A binder for this site on a DUF1482 family protein faces mixed chemistry: strands, a helix and a loop present aromatic and aliphatic side chains among acidic groups and exposed backbone. Covering the greasy parts means also accommodating the polar ones.

The target sequence is: MIDMETLFALILTSCVIDMNNNPVCETFQVELSTTKEICEERKLENMSFLFEEDRLDCELVKYEKE

The starting design, an 85-residue minibinder, is: NRNRNRVPGADGGGVYYTFKDFIEIAYENIGILELQLRMAERALRRDGSAADAREVARLRERIVKLKHLLANFKRRYDEAMAAAQ

This is the structural model for those sequences.
Amino acid sequence: MIDMETLFALILTSCVIDMNNNPVCETFQVELSTTKEICEERKLENMSFLFEEDRLDCELVKYEKE
Amino acid sequence: NRNRNRVPGADGGGVYYTFKDFIEIAYENIGILELQLRMAERALRRDGSAADAREVARLRERIVKLKHLLANFKRRYDEAMAAAQ
């Protein structure tokens, strides 16, 4: 039996302007939560610390447990 | 039938850095930003310009905010690891 797990990942997109005035953006999975409500709550807790074009998003993630 | 919403390998979807990678990159970026701030402060001392003052303020804010995010996510990660044991 294949066991699939569904979680909600808190994804940080963080952008830095390099020496050539070019944006470089990277994304990070910074938390995992069992429900969307928990993920959204943690997103809200951190919104005030986002700088300029940085963002936090909650994203559904599925993976196979083996 | 693999779903690619998680951190992918070679299958071409979007790429998320893991939390441990975030920690390492955040520490590196703070160091780089602090160097950039010292350089901007020197420029401001030389010319006193409004543009240099805005850049100094921007860098200070960026550093403070990144440090807060790093501390918050690291604290919750450490709490989760402790609870799992």
């Amino acid at each position: 039996m294949i066991d699939m797990e569904t979680l909600f990942a808190l994804i940080l997109t963080s952008c830095v302007i390099d020496m050539n005035n070019n944006p470089v953006c990277e994304t990070f999975q910074v938390e995992l939560s069992t429900t969307k409500e928990i993920c959204e709550e943690r997103k809200l807790e951190n919104m005030s610390f986002l700088f300029e074009e940085d963002r936090l998003d909650c994203e559904l993630v599925k993976y196979e447990k083996e | 039938n693999r779903n690619r919403n998680r951190v992918p390998g070679a299958d071409g979807g979007g790429v998320y850095y893991t939390f441990k990678d975030f920690i390492e990159i955040a520490y590196e970026n703070i160091g780089i930003l602090e160097l950039q701030l010292r350089m901007a402060e020197r420029a401001l001392r030389r010319d006193g310009s409004a543009a240099d003052a805005r850049e100094v303020a921007r860098l200070r804010e960026r550093i403070v905010k990144l440090k807060h995010l790093l501390a918050n996510f690291k604290r919750r990660y450490d709490e989760a690891m402790a609870a799992a044991q």

Nothing here is measured in a lab: the structures and the outcomes are all computed predictions. At the start, a binder loop and helix 1 lie along the target strand from Glu26 to Val30, while helix 2 runs past target Asn46, Phe49 and Phe51.

The first variant mutates binder leucine 69 to glutamate, and the predicted result is a large loss of binding relative to the starting design. The leucine, on helix 2, rests against target Asn46 and Phe49, whereas the variant cannot be placed reliably on the target. A charge is probably costly to bury beside that phenyl ring.

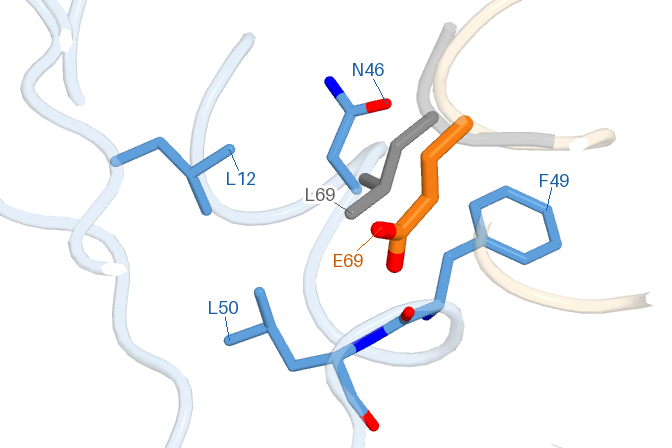
Binder leucine 69 to glutamate, with the old side chain in gray, the new one in orange, and target Leu12, Asn46, Phe49 and Leu50 in blue. Here and below, any dashes link polar atoms that lie close in one sampled model; the text follows the consensus of the predictions, so the two can differ.

Arginine 2 to lysine with arginine 62 to isoleucine gives what is predicted to be a far poorer binder than the running best. Binder Arg2, in the loop, has no lasting contact, while Arg62 on helix 2 hydrogen bonds to the backbone of target Cys15 and lies against Phe51. The variant's binding mode is uncertain. Losing Arg62 is the likelier cause, though the pair does not isolate it.

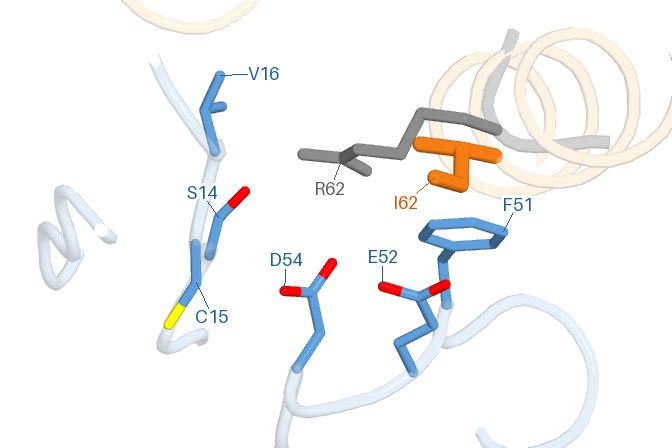
Binder arginine 62 to isoleucine, near target Cys15, Phe51 and Asp54.

Phenylalanine 73 to threonine renders the binder much less potent in the prediction. From helix 2, the ring reaches target Leu10, Val30, Glu31 and Asn46, linking strands to helix. No dependable complex emerges with threonine, which is presumably too small and polar to fill that space.

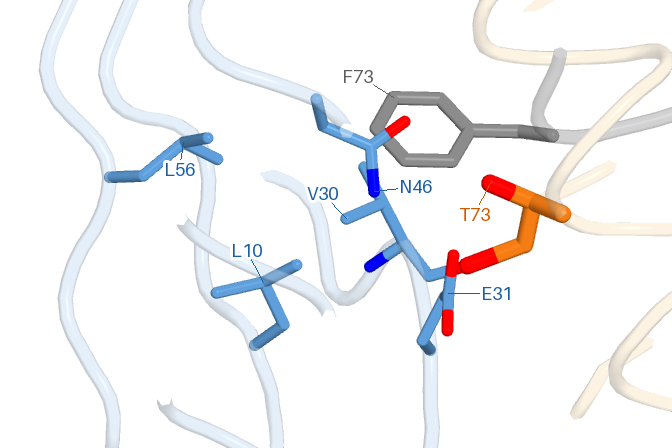
Binder phenylalanine 73 to threonine, among target Leu10, Val30, Glu31 and Asn46.

With tyrosine 17 to glycine and asparagine 72 to threonine, the modelled interaction gains strength over the running best. In the binder loop, Gly17 gives up the tyrosine's packing against target Glu26 and Phe28 but keeps the backbone hydrogen bonds to Thr27 and Gln29. On helix 2, Thr72 loses the hydrogen bond to target Asn46 and only grazes it and Arg42. The binder shifts, bringing its Tyr16 and Asp21 onto target Phe28. This reseating may explain the gain, but neither mutation can be credited alone. Both are carried forward.

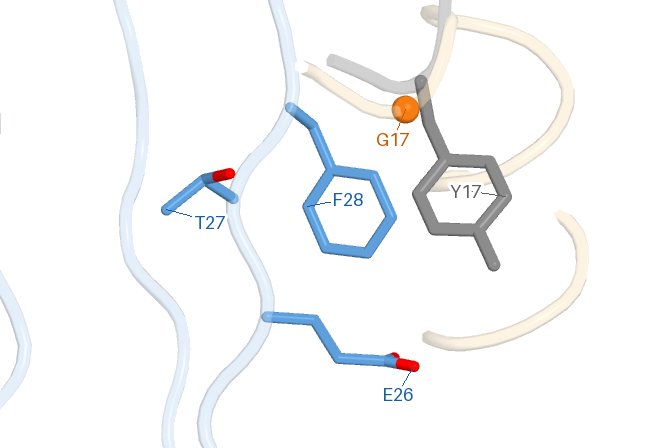
Binder tyrosine 17 to glycine, beside target Glu26, Thr27 and Phe28.

For lysine 65 to valine, computed binding shows a large loss against the running best. This helix 2 lysine lies across target Phe49 and Phe51 and hydrogen bonds to the backbone of Ser48 and Leu50. With valine, the model finds no convincing placement. A short, branched side chain seems unable to replace a long stem with a polar tip.

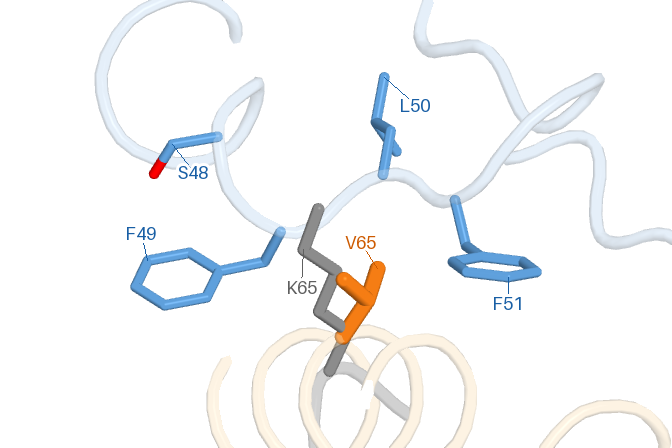
Binder lysine 65 to valine, with target Ser48, Phe49, Leu50 and Phe51.

Asparagine 29 to tyrosine is expected to make a far poorer binder than the running best. The helix 1 asparagine touches target Val16. Tyrosine adds packing against Ser14, Glu26 and Phe28, and hydrogen bonds to Ser14 and the Cys15 backbone. However, the binder moves, and despite other new contacts its Tyr16 comes away from target Ile11, Thr27 and Phe28. The added bulk may cost the loop more than it earns locally.

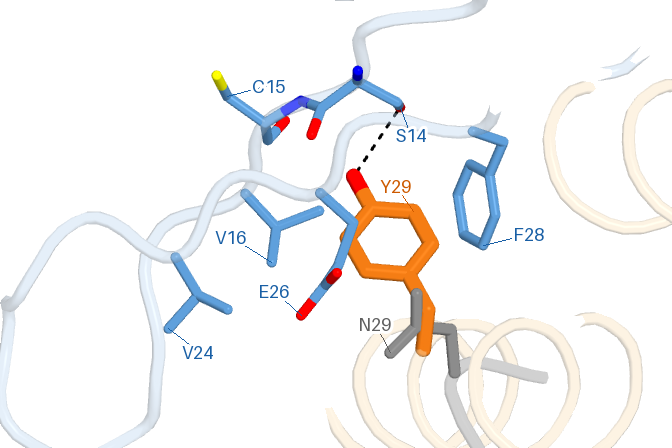
Binder asparagine 29 to tyrosine, near target Ser14, Cys15, Val16, Glu26 and Phe28.

Aspartate 21 to glycine leaves the binder with much lower predicted potency. The aspartate sits against target Phe28, and the glycine variant has no well-defined position on the target. Glycine removes the side chain and may also loosen the start of helix 1.

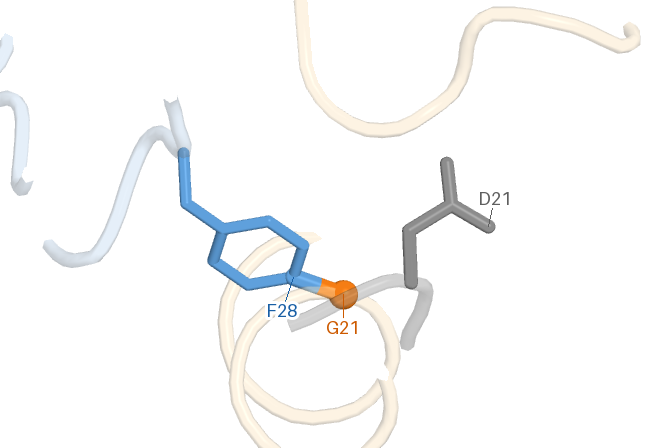
Binder aspartate 21 to glycine, next to target Phe28.

With glutamate 61 to arginine and arginine 76 to lysine, the computed interaction loses a great deal of strength. On helix 2, Glu61 leans on target Phe51, and Arg76 forms a salt bridge with target Glu31 despite the like charge of nearby Arg42. The variant yields no trustworthy complex, so the contacts cannot show which mutation does the harm.

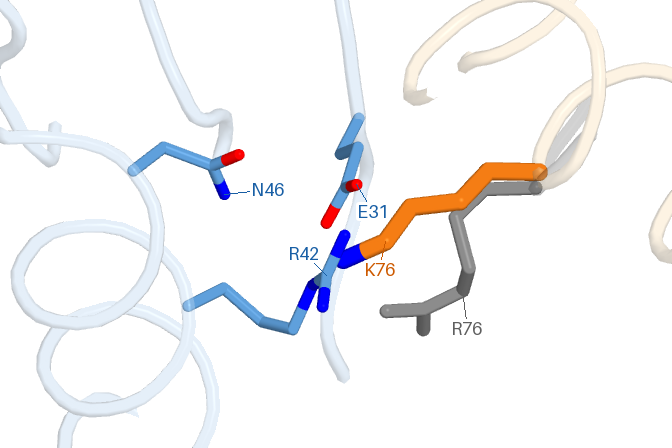
Binder arginine 76 to lysine, with target Glu31, Arg42 and Asn46.

For the phenylalanine 22 to valine variant, the result is a large predicted loss relative to the running best. The helix 1 ring nestles among target Leu12, Phe28 and Val30, and with valine the binder finds no clear seat. Since valine is also hydrophobic, this patch appears to need size and reach as well.

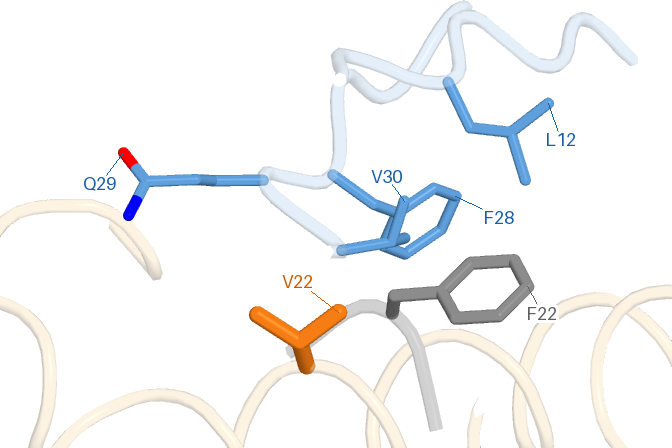
Binder phenylalanine 22 to valine, among target Leu12, Phe28 and Val30.

Isoleucine 25 to tryptophan gives a better predicted binder than the running best. Isoleucine, on helix 1, meets only target Phe28, while the indole extends to Ser14 too. The binder repositions, so that its Phe19 touches target Val30 and its Arg62 loses a salt bridge to target Asp54. Broader coverage of the strands plausibly outweighs that loss. Trp25 is carried forward.

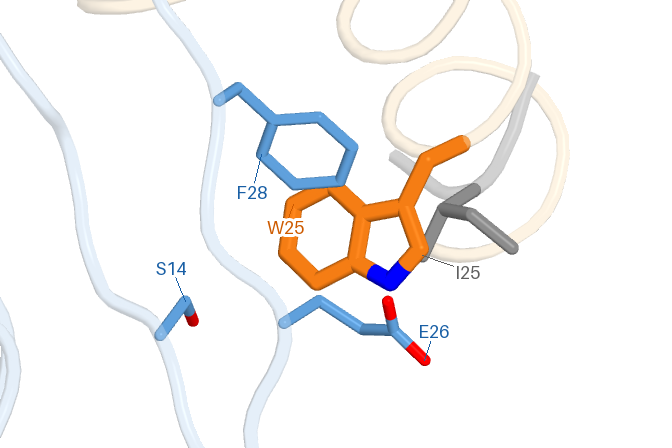
Binder isoleucine 25 to tryptophan, beside target Ser14, Glu26 and Phe28.

Arginine 62 to alanine renders the binder far less potent, as modelled. The arginine lies against target Phe51, whereas alanine makes no consistent contact. Binder Arg58 also loses target Phe51 and its salt bridge to Glu52, and binder Lys65 leaves target Phe49. The long side chain may brace this whole region, which would also fit the earlier isoleucine variant.

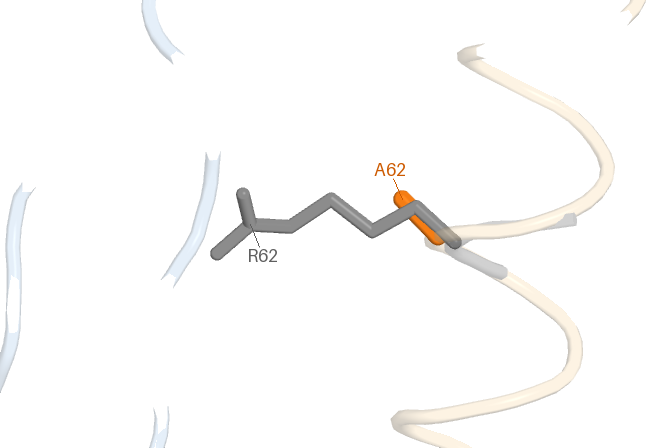
Binder arginine 62 to alanine, with no target residue near enough to be drawn.

The interaction made by the phenylalanine 73 to glutamate variant is predicted to weaken greatly against the running best. Glutamate still touches target Val30 and Glu31 and hydrogen bonds to Asn46, but it loses Leu10 and the binder shifts. As with threonine, missing hydrophobic bulk is the likely problem, here compounded by a negative charge beside Glu31.

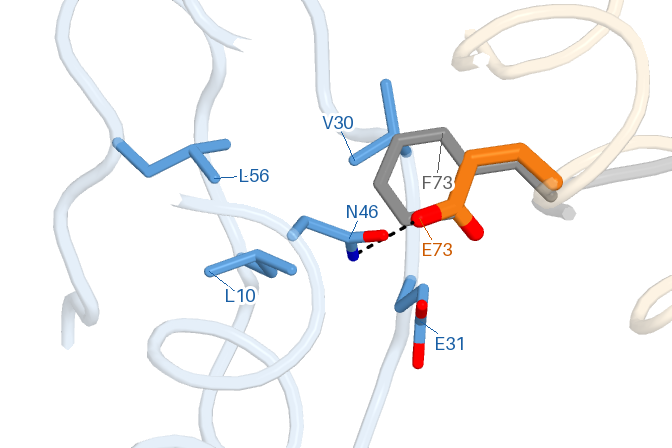
Binder phenylalanine 73 to glutamate, among target Leu10, Val30, Glu31 and Asn46.

For arginine 2 to glutamate with aspartate 21 to alanine, computed binding is roughly at parity with the running best, and neither mutation is kept. Binder Arg2 only brushes the target's Lys65, and Glu2 has no regular partner. Ala21 preserves the contact with target Phe28. Alongside the glycine result, this suggests that position 21 needs a small side chain or helix support more than a charge.

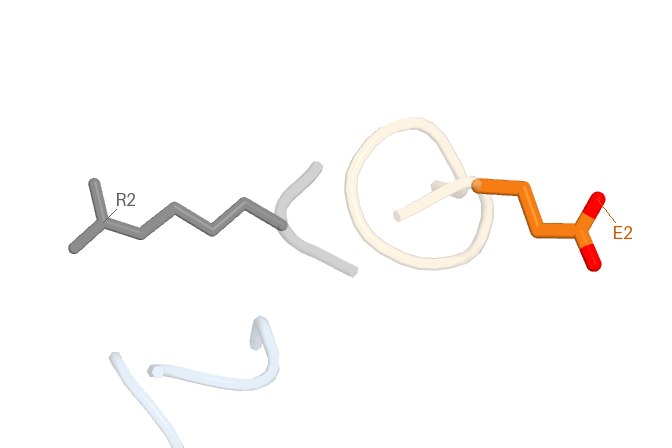
Binder arginine 2 to glutamate, with no target residue close enough to appear.

Asparagine 5 to leucine is expected to bind about on par with the running best, which stays unchanged. The loop asparagine hydrogen bonds to target Gln29, while leucine only skims Ile11 and Glu59. That hydrogen bond apparently contributes little.

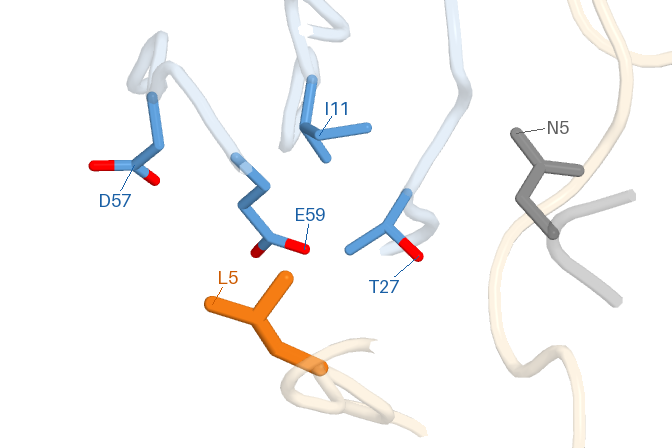
Binder asparagine 5 to leucine, near target Ile11, Thr27 and Glu59.

Tryptophan 25 to tyrosine leaves predicted potency about where it is. Tyrosine still covers target Ser14 and Phe28, adds a hydrogen bond to Ser14 and reaches Glu26. Either aromatic ring seems to serve on this surface, and tryptophan stays.

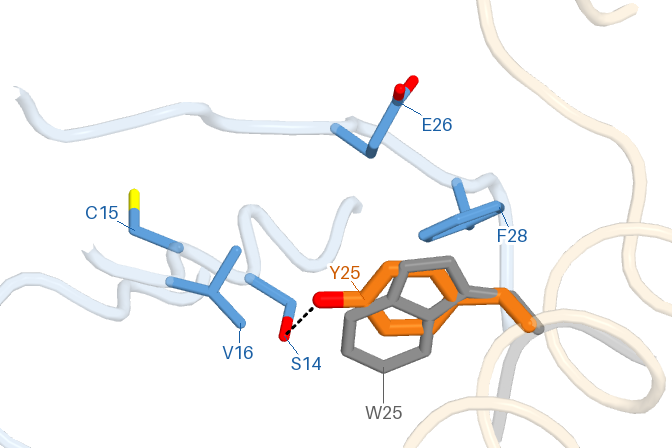
Binder tryptophan 25 to tyrosine, with target Ser14, Val16, Glu26 and Phe28.

With phenylalanine 19 to alanine, the modelled interaction gains strength over the running best. At the start of helix 1, alanine keeps the backbone hydrogen bond to target Gln29 and the contact with Val30, while binder Trp25 now reaches target Glu26. The phenyl ring looks dispensable, though such similar contacts do not fully explain the gain. Ala19 is carried forward.

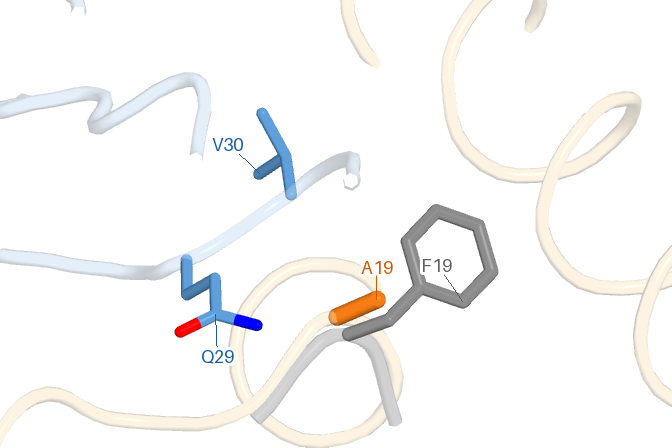
Binder phenylalanine 19 to alanine, beside target Gln29 and Val30.

For phenylalanine 73 to aspartate, the predicted result is a loss of binding relative to the running best. Aspartate retains target Val30 but gives up Leu10, Glu31 and Asn46. The drop is milder than with threonine or glutamate in earlier backgrounds, yet again suggests that a small polar group cannot stand in for the ring.

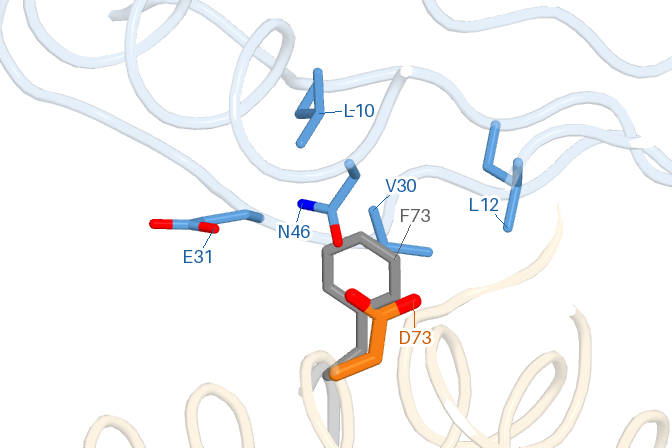
Binder phenylalanine 73 to aspartate, among target Leu10, Val30, Glu31 and Asn46.

The best design overall combines tyrosine 17 to glycine, phenylalanine 19 to alanine, isoleucine 25 to tryptophan and asparagine 72 to threonine. It is predicted to bind far better than the start, and its interface is modelled with confidence.

Its sequence is: NRNRNRVPGADGGGVYGTAKDFIEWAYENIGILELQLRMAERALRRDGSAADAREVARLRERIVKLKHLLATFKRRYDEAMAAAQ

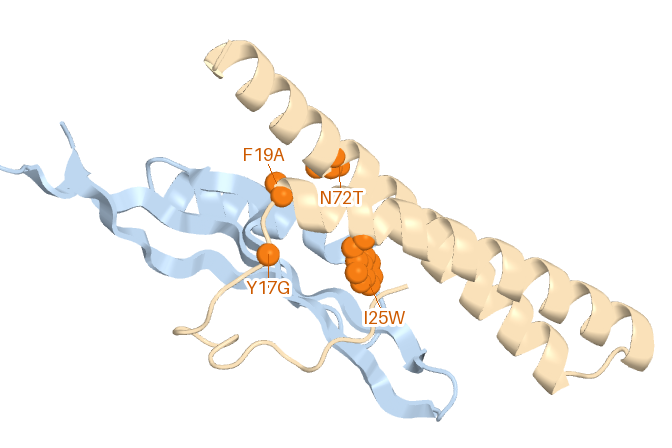
The whole final complex, with the target in pale blue, the binder in pale orange and the side chains that differ from the start as orange spheres.

The predictions favor a binder that pairs its backbone with target Thr27 and Gln29 and covers the neighbouring strands with aromatic rings. Binder positions 17 and 19 supply the pairing, and small residues suffice there. The rings belong at Phe22, over target Leu12, Phe28 and Val30; at position 25, as tryptophan or tyrosine over target Ser14 and Phe28; and at Phe73, against target Leu10 and Val30.

Around target Phe49 and Phe51, the predictions favor the binder's hydrophobic Leu69 and its long Arg62 and Lys65, whose stems meet the rings while their tips can reach target backbone. Binder Glu61 and Arg76 are worth retaining, though they are tested only together. The things to avoid are charge at binder position 69, small or acidic residues at 73, shorter side chains at 22, 62 and 65, glycine at 21, and a bulky ring at 29.